# Changing a nanobody against Smar_0527

The target is the UPF0235 protein Smar_0527 from Thermoprotei.

Target sequence: MSENNEVINKILKILQESKDGVIIPIYVKPNSDRDALVLEGDELVFYTTEIPEKGRANAALIRFLSKKVGLPHSKIDIIYGARTRSKKILVRDIDTEKLAEKLTEIISSQ

Starting nanobody, numbered sequentially along the chain: QVQLVESGGGLVQAGGSLRLSCAASGSRFRYYEVGWYRQAPGKQRELVAAIDYFENTEYADSVKGRFTLSRDNAKNTVYLQMNSLKPEDTAVYYCNVLSYGEYWGQGTQVTVSS

Structure prediction before any mutation:
């Protein structure tokens, strides 16, 4: 319970509010042994089994967030860093606190 | 699915200018990081310029100072202003969304004569 409060507070500091939705800065590590979202220090890191070519890791990230947050793909877009590991993801139709709760649940359940 | 249509290519003399347009359908275009690529015969397709959601721009060294990328989200369009054109700029130019890798349109031909 106190660990989840610490996790959600870190996530709230990571998330960025914008006029169009909530922005998630995420670092992506492809070629991993599983798909997982992890809080490493003060960074959100997405591990994926996909290779870093032809948008495959990007697609895996969007699919993962869509499934786990419970929003359709059309509400989740990579707005920065499409060709790099450091990315920013825009998530629409969800407020910052609710998204932070969802991300905390994802991290805790893995 | 985003449909992208390139236009504005043509034949121009060296030192001239062209403005390319990348028009999209769909309300999500304004969120995408968009790039202009070019491919000359027998060469690999290369990224020439990119603009992100925040309107930050990046350019290949070969075009810096000559090409300017901008976006008009109200028109769902990205523009590549090409000035001081050189014969080496001759290529088919394509626009694409950087986060989705694989689909390419027909492009627009730019031919720069000496």
């Amino acid at each position: 319970m106190s660990e989840n409060n610490e996790v959600i507070n870190k996530i709230l500091k990571i998330l960025q509010e914008s006029k169009d939705g909530v922005i998630i800065p995420i670092y992506v590590k492809p070629n991993s042994d599983r798909d997982a979202l992890v809080l490493e220090g003060d960074e959100l890191v997405f591990y994926t089994t996909e290779i870093p070519e032809k948008g495959r890791a990007n697609a895996a990230l969007i699919r993962f967030l869509s499934k786990k947050v419970g929003l359709p793909h059309s509400k989740i877009d990579i707005i920065y860093g499409a060709r790099t590991r450091s990315k920013k993801i825009l998530v629409r139709d969800i407020d910052t606190e609710k998204l932070a709760e969802k991300l905390t649940e994802i991290i805790s359940s893995q | 699915q985003v449909q992208l249509v390139e236009s504005g290519g043509g034949l121009v003399q060296a030192g001239g200018s062209l403005r390319l347009s990348c028009a999209a359908s769909g309300s999500r275009f304004r969120y995408y990081e968009v790039g202009w690529y070019r491919q000359a015969p027998g060469k690999q397709r290369e990224l020439v310029a990119a603009i992100d959601y925040f309107e930050n721009t990046e350019y290949a060294d070969s075009v810096k100072g000559r090409f300017t990328l901008s976006r008009d989200n109200a028109k769902n369009t990205v523009y590549l202003q090409m000035n001081s054109l050189k014969p080496e700029d001759t290529a088919v130019y394509y626009c694409n969304v950087l986060s989705y890798g694989e689909y390419w349109g027909q492009g627009t031909q730019v031919t720069v004569s000496s």

All structures and binding effects were computed, not measured.

## 1. Asp52Val/Phe54Leu

In the model, Asp52Val/Phe54Leu rendered the binder far less sticky toward the target. In CDR2, Asp52 had only grazed the target's Ile79 and Tyr80, while Phe54 had packed against its Ile23, Ile79 and Lys88. The mutant had no reliable pose to explain the loss, and the starting sequence remained the working design.

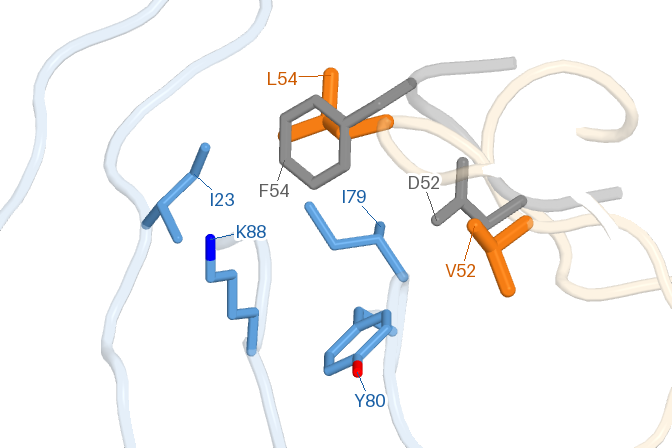
Asp52Val/Phe54Leu, with old side chains in gray, new ones in orange, and target Ile23, Ile79, Tyr80 and Lys88 in blue. Throughout, dashed lines are the polar contacts of just the one model drawn; the text follows the consensus of the predictions, so the two can differ.

## 2. Leu98Phe/Ser99Gln

Relative to the working design, Leu98Phe/Ser99Gln made a better predicted binder. In CDR3, Leu98 had packed only on target Arg83, whereas the broader phenylalanine also reached Lys54, Gly55 and Ala82. Gln99 kept serine's backbone hydrogen bond to target Asn58, and added both packing and a hydrogen bond to the backbone of Ile78, in a target strand. The larger side chains probably filled unused space, though their shares could not be separated. This mutant became the working design.

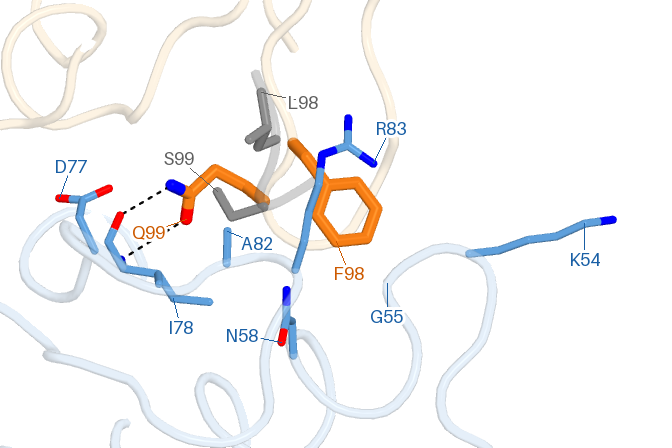
Leu98Phe/Ser99Gln with target Lys54, Gly55, Asn58, Ile78, Ala82 and Arg83.

## 3. Tyr31Phe

With Tyr31Phe present, the binder's predicted grip stayed about the same. Either ring at this CDR1 position packed on the target's Asp20, Asp77, Leu90 and Arg92, suggesting that the hydroxyl contributed little. Tyr31 was retained.

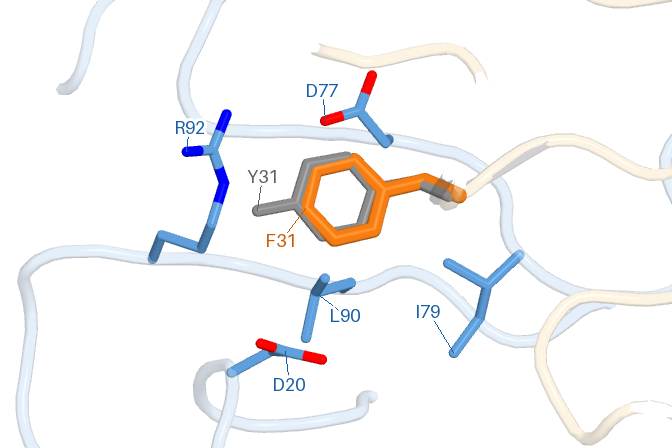
Tyr31Phe with target Asp20, Asp77, Leu90 and Arg92.

## 4. Tyr100Trp

The computed verdict on Tyr100Trp was that it made little difference. Like tyrosine, tryptophan at this CDR3 position lay against Ala59 and Ile62 of a target helix. The larger ring found no new partner and was not adopted.

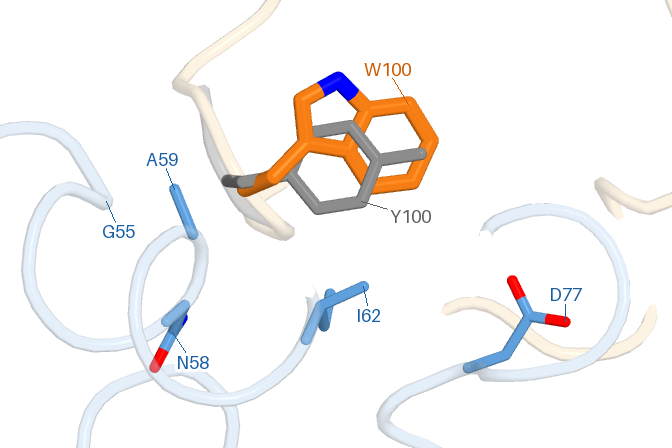
Tyr100Trp with target Ala59 and Ile62.

## 5. Arg28Ser

The Arg28Ser mutant was expected to bind less avidly than the working design. Arg28, in CDR1, had formed a salt bridge with target Asp77, packed on Ser74 and hydrogen-bonded to that residue's backbone. Short, uncharged serine barely reached either. These losses apparently outweighed any relief from removing a positive charge near target Arg92, and Arg28 stayed.

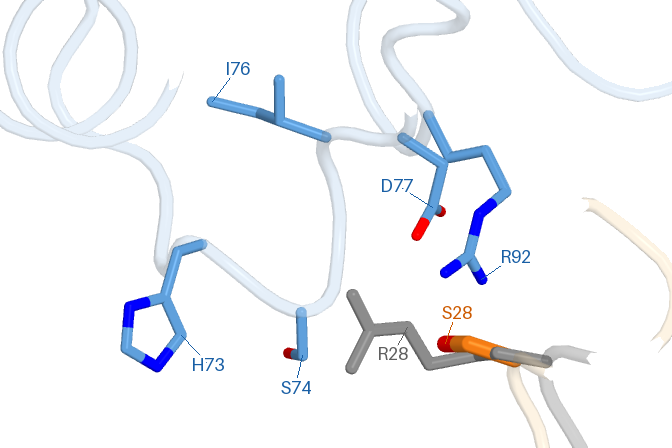
Arg28Ser with target Ser74, Asp77 and Arg92.

## 6. Tyr32Asp/Asp52Tyr/Gly101Leu

Set against the working design, Tyr32Asp/Asp52Tyr/Gly101Leu was predicted to bind far more weakly. The original residues had only brushed the target: Tyr32 at Asp77, Asp52 at Ile79 and Tyr80, and Gly101 at Lys54 and Gly55. Placing an acid near target Asp77 or adding bulk at the other two sites might have been responsible, but no dependable pose emerged. The mutant was discarded.

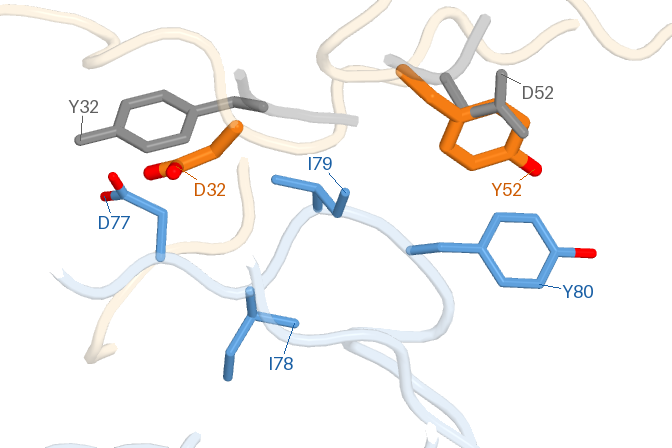
Tyr32Asp and Asp52Tyr with target Asp77, Ile79 and Tyr80.

## 7. Tyr100His

In the model, Tyr100His left the binder about as sticky as before. Histidine packed on target Ala59 and Ile62, as tyrosine and tryptophan had, so this site seemed to accept rings of differing size and polarity. Tyr100 was kept.

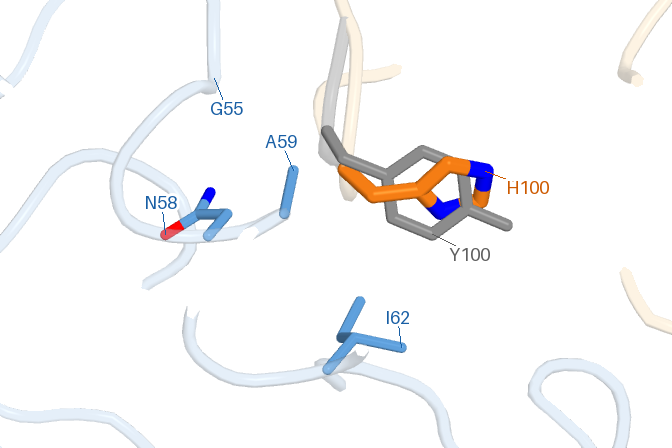
Tyr100His with target Ala59 and Ile62.

## 8. Tyr53His/Phe98Leu

Compared with the working design, Tyr53His/Phe98Leu made a poorer predicted binder. In CDR2, the shorter histidine still packed on target Ile79 but lost tyrosine's hydrogen bond and packing with Asp20. Leu98 touched only target Arg83, giving up Lys54, Gly55 and Ala82. Either loss of reach could have mattered, and neither change was kept.

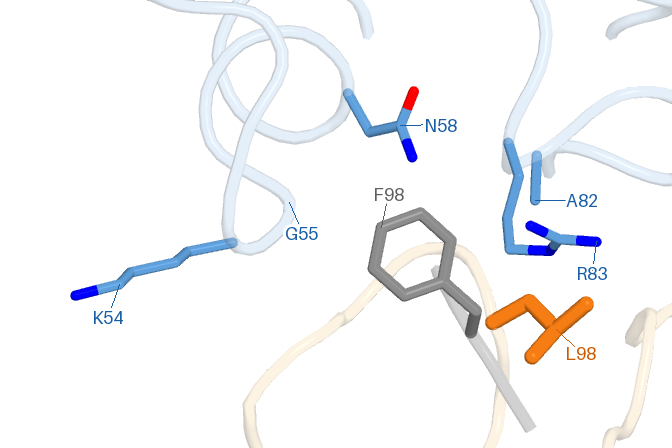
Phe98Leu with target Lys54, Gly55, Ala82 and Arg83.

## 9. Glu102Asp

With Glu102Asp in place, the binder's hold was predicted to tighten. Shortening this CDR3 acid traded a salt bridge with target Arg83 for packing on Lys54. The binder's Glu58 paired with Arg83 instead, while its Glu33 gained packing on target Ile79 and its Gln99 on Ile62. Other contacts disappeared, including the hydrogen bond from binder Asn96 to Arg83, so any benefit probably came from a wider resettling of the interface. This mutant became the working design.

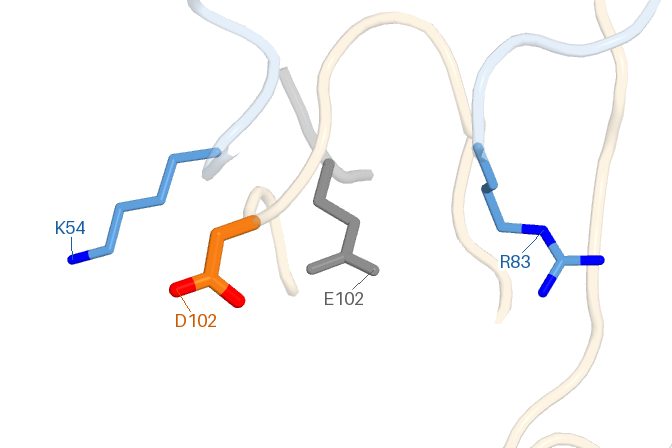
Glu102Asp with target Lys54 and Arg83.

## 10. Tyr31Phe/Tyr100Val

The computed verdict on Tyr31Phe/Tyr100Val was unfavorable. Phe31 preserved tyrosine's contacts. Tyr100 had by now only skimmed target Lys54 and Gly55, whereas valine packed on Ala59 and Ile62. However, binder Glu33 left target Ile79, Tyr80 and the Gly81 backbone for a salt bridge with Arg83. The earlier neutrality of Tyr31Phe made valine the likelier cause. The working design stood.

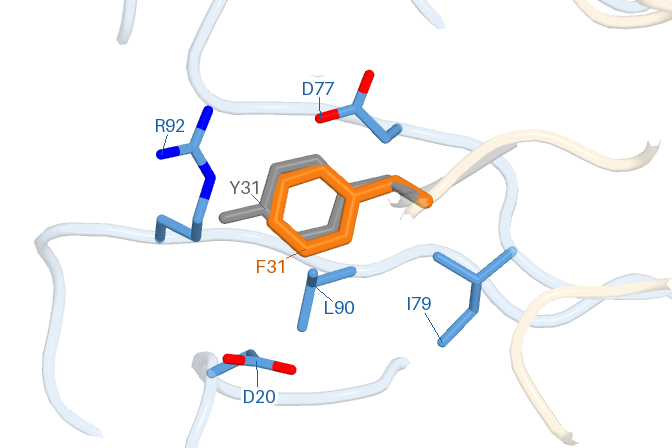
Tyr31Phe with target Asp20, Asp77, Leu90 and Arg92.

## 11. Tyr100Val

Tyr100Val alone was expected to bind less avidly than the working design. Valine barely met target Gly55 and Ala59, and binder Glu33 again abandoned Ile79, Tyr80 and Gly81 for Arg83. Since Tyr100 itself had made little contact, an aromatic ring here may have helped indirectly, by supporting the binder's pose. The change was not kept.

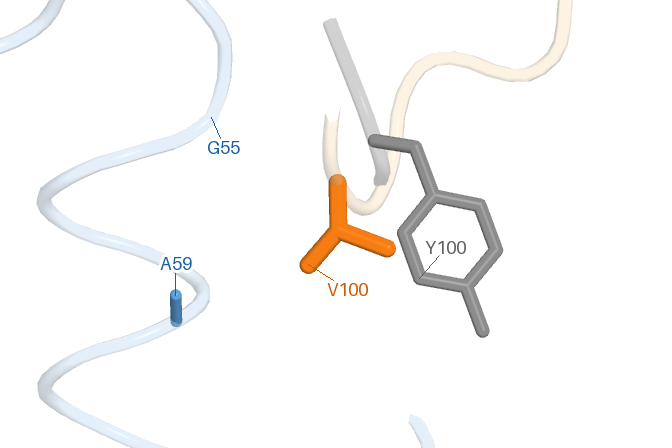
Tyr100Val with target Gly55 and Ala59.

## 12. Arg28Lys/Phe98Leu

Next to the working design, Arg28Lys/Phe98Leu had weaker predicted binding. Lysine kept the salt bridge with target Asp77 but lost both contacts with Ser74, perhaps because it lacks arginine's broad array of hydrogen-bond donors. Leu98 packed on target Arg83, as Phe98 did in this background. The contacts thus pointed toward position 28, without isolating it. Both changes were dropped.

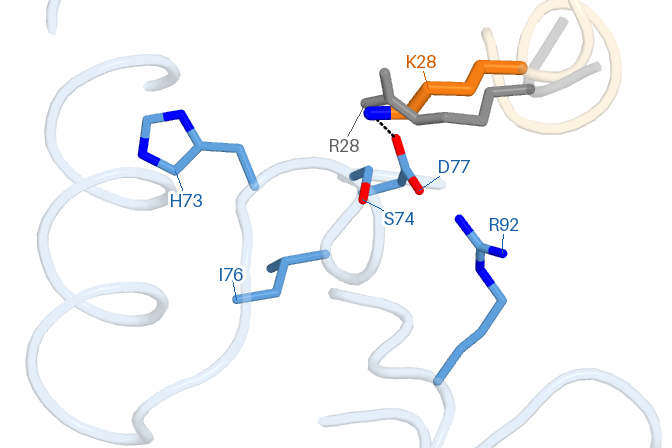
Arg28Lys with target Ser74, Asp77 and Arg92.

## 13. Gln99Ser

In the model, the reversion Gln99Ser made the binder less sticky. Glutamine had hydrogen-bonded through its backbone to target Asn58, bonded to the backbone of Ile78, and packed on Ile62 and Ile78. Serine made only glancing contacts, apparently being too short to span the gap. This supported a role for glutamine in the gain of mutant 2, and Gln99 stayed.

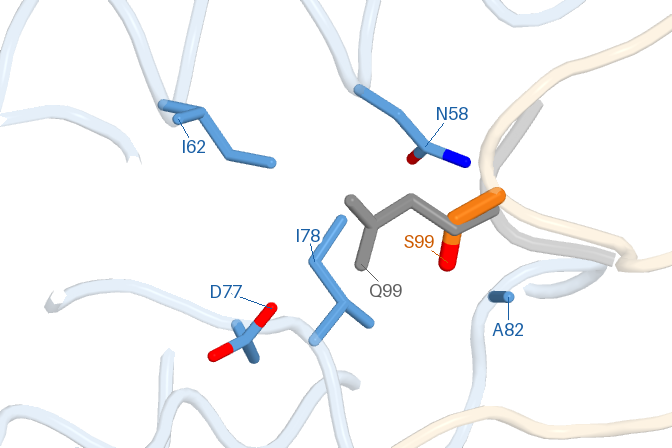
Gln99Ser with target Asn58, Ile62 and Ile78.

## 14. Gln99Trp

Relative to the working design, Gln99Trp made a far poorer predicted binder. Tryptophan kept the bond to target Asn58 and the packing on Ile78, but lost Ile62 and the hydrogen bond to the Ile78 backbone. Binder Arg28 also lost its bond to target Ser74. The site seemed to need glutamine's slim shape and polar tip, which a rigid ring could not supply. The mutant was discarded.

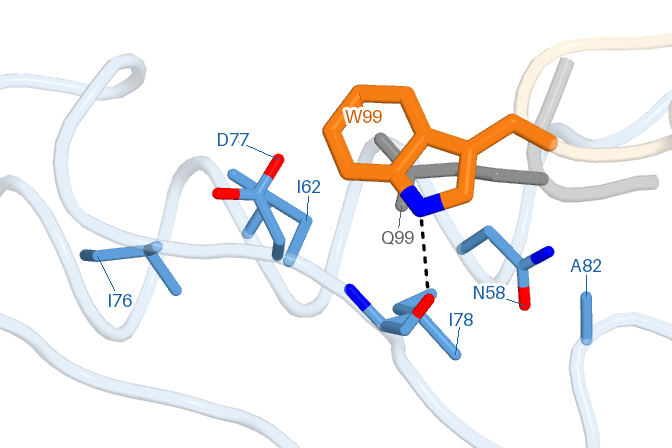
Gln99Trp with target Asn58, Ile62 and Ile78.

## 15. Tyr53Ile/Tyr100Asp

With Tyr53Ile/Tyr100Asp present, the binder's hold was predicted to loosen greatly. Isoleucine still packed on target Ile79 but had no hydroxyl to bond with Asp20. Asp100 lay against target Ala59, bringing a charge to a nonpolar spot. Both were plausible costs, and the working design was unchanged.

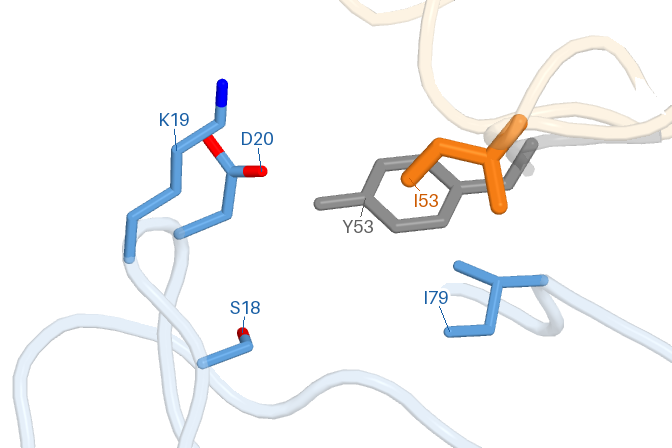
Tyr53Ile with target Asp20 and Ile79.

## 16. Tyr32Trp/Phe54Glu/Tyr100Val

The computed verdict on Tyr32Trp/Phe54Glu/Tyr100Val was beneficial. Where Tyr32 had barely reached target Asp77, tryptophan packed on it and formed a hydrogen bond. Glu54 exchanged phenylalanine's packing on target Ile79 and Lys88 for a salt bridge with Lys88, and Val100 packed on Ala59. Binder Arg28 also gained hydrogen bonds to the target backbone at His73 and Ile76. Because Tyr100Val had been unfavorable alone, the gain probably came from one or both of the other changes, or from the combination. All three were carried forward.

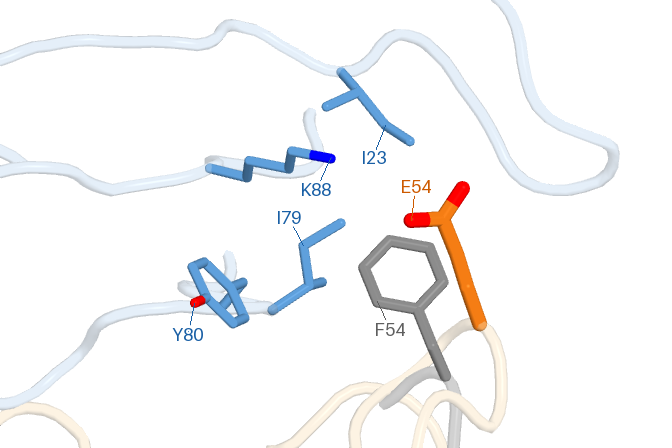
Phe54Glu with target Ile79 and Lys88.

## The final design

Mutant 16 was the best overall, with a confidently modelled interface and far better predicted binding than the start. It carried Tyr32Trp/Phe54Glu/Leu98Phe/Ser99Gln/Tyr100Val/Glu102Asp.

Final sequence: QVQLVESGGGLVQAGGSLRLSCAASGSRFRYWEVGWYRQAPGKQRELVAAIDYEENTEYADSVKGRFTLSRDNAKNTVYLQMNSLKPEDTAVYYCNVFQVGDYWGQGTQVTVSS

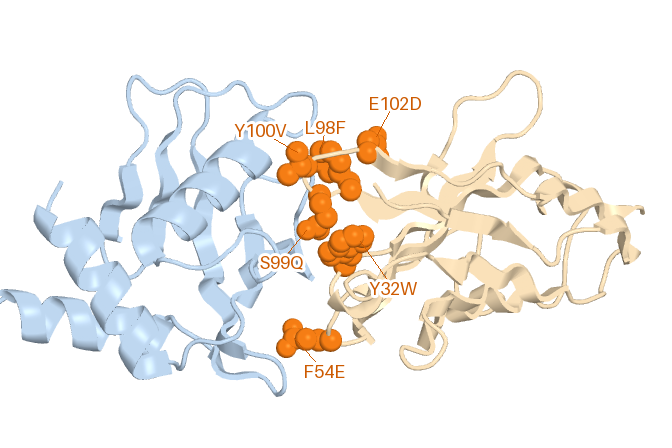
The final complex, with the target in pale blue, the binder in pale orange and side chains that differ from the start as orange spheres.

## What the target wants

The predictions favored a binder that engaged the target strand from Ile76 to Tyr80 and its neighboring loops. The clearest preferences were arginine at binder position 28, reaching target Asp77 and the nearby backbone, and glutamine at 99, bonding to the Ile78 backbone. Aspartate was preferred to glutamate at 102, and in the final model it formed a salt bridge with target Arg83. At 31, tyrosine and phenylalanine served equally against target Leu90 and Arg92.

Support for the binder's Trp32 against target Asp77, Tyr53 against Asp20, Glu54 against Lys88 and Phe98 against Arg83 came only from combined changes. Binder Arg30 paired with target Asp20, and Glu33 bonded to the Gly81 backbone, but neither was varied.

The predictions argued against serine at binder position 28, serine or tryptophan at 99, and valine on its own at 100, where aromatic rings were interchangeable. They also suggested caution with Tyr53 and Asp52: every mutant that replaced Tyr53 lost its bond to target Asp20 and fared worse, and both that replaced Asp52 lacked a reliable pose, though other changes were always present.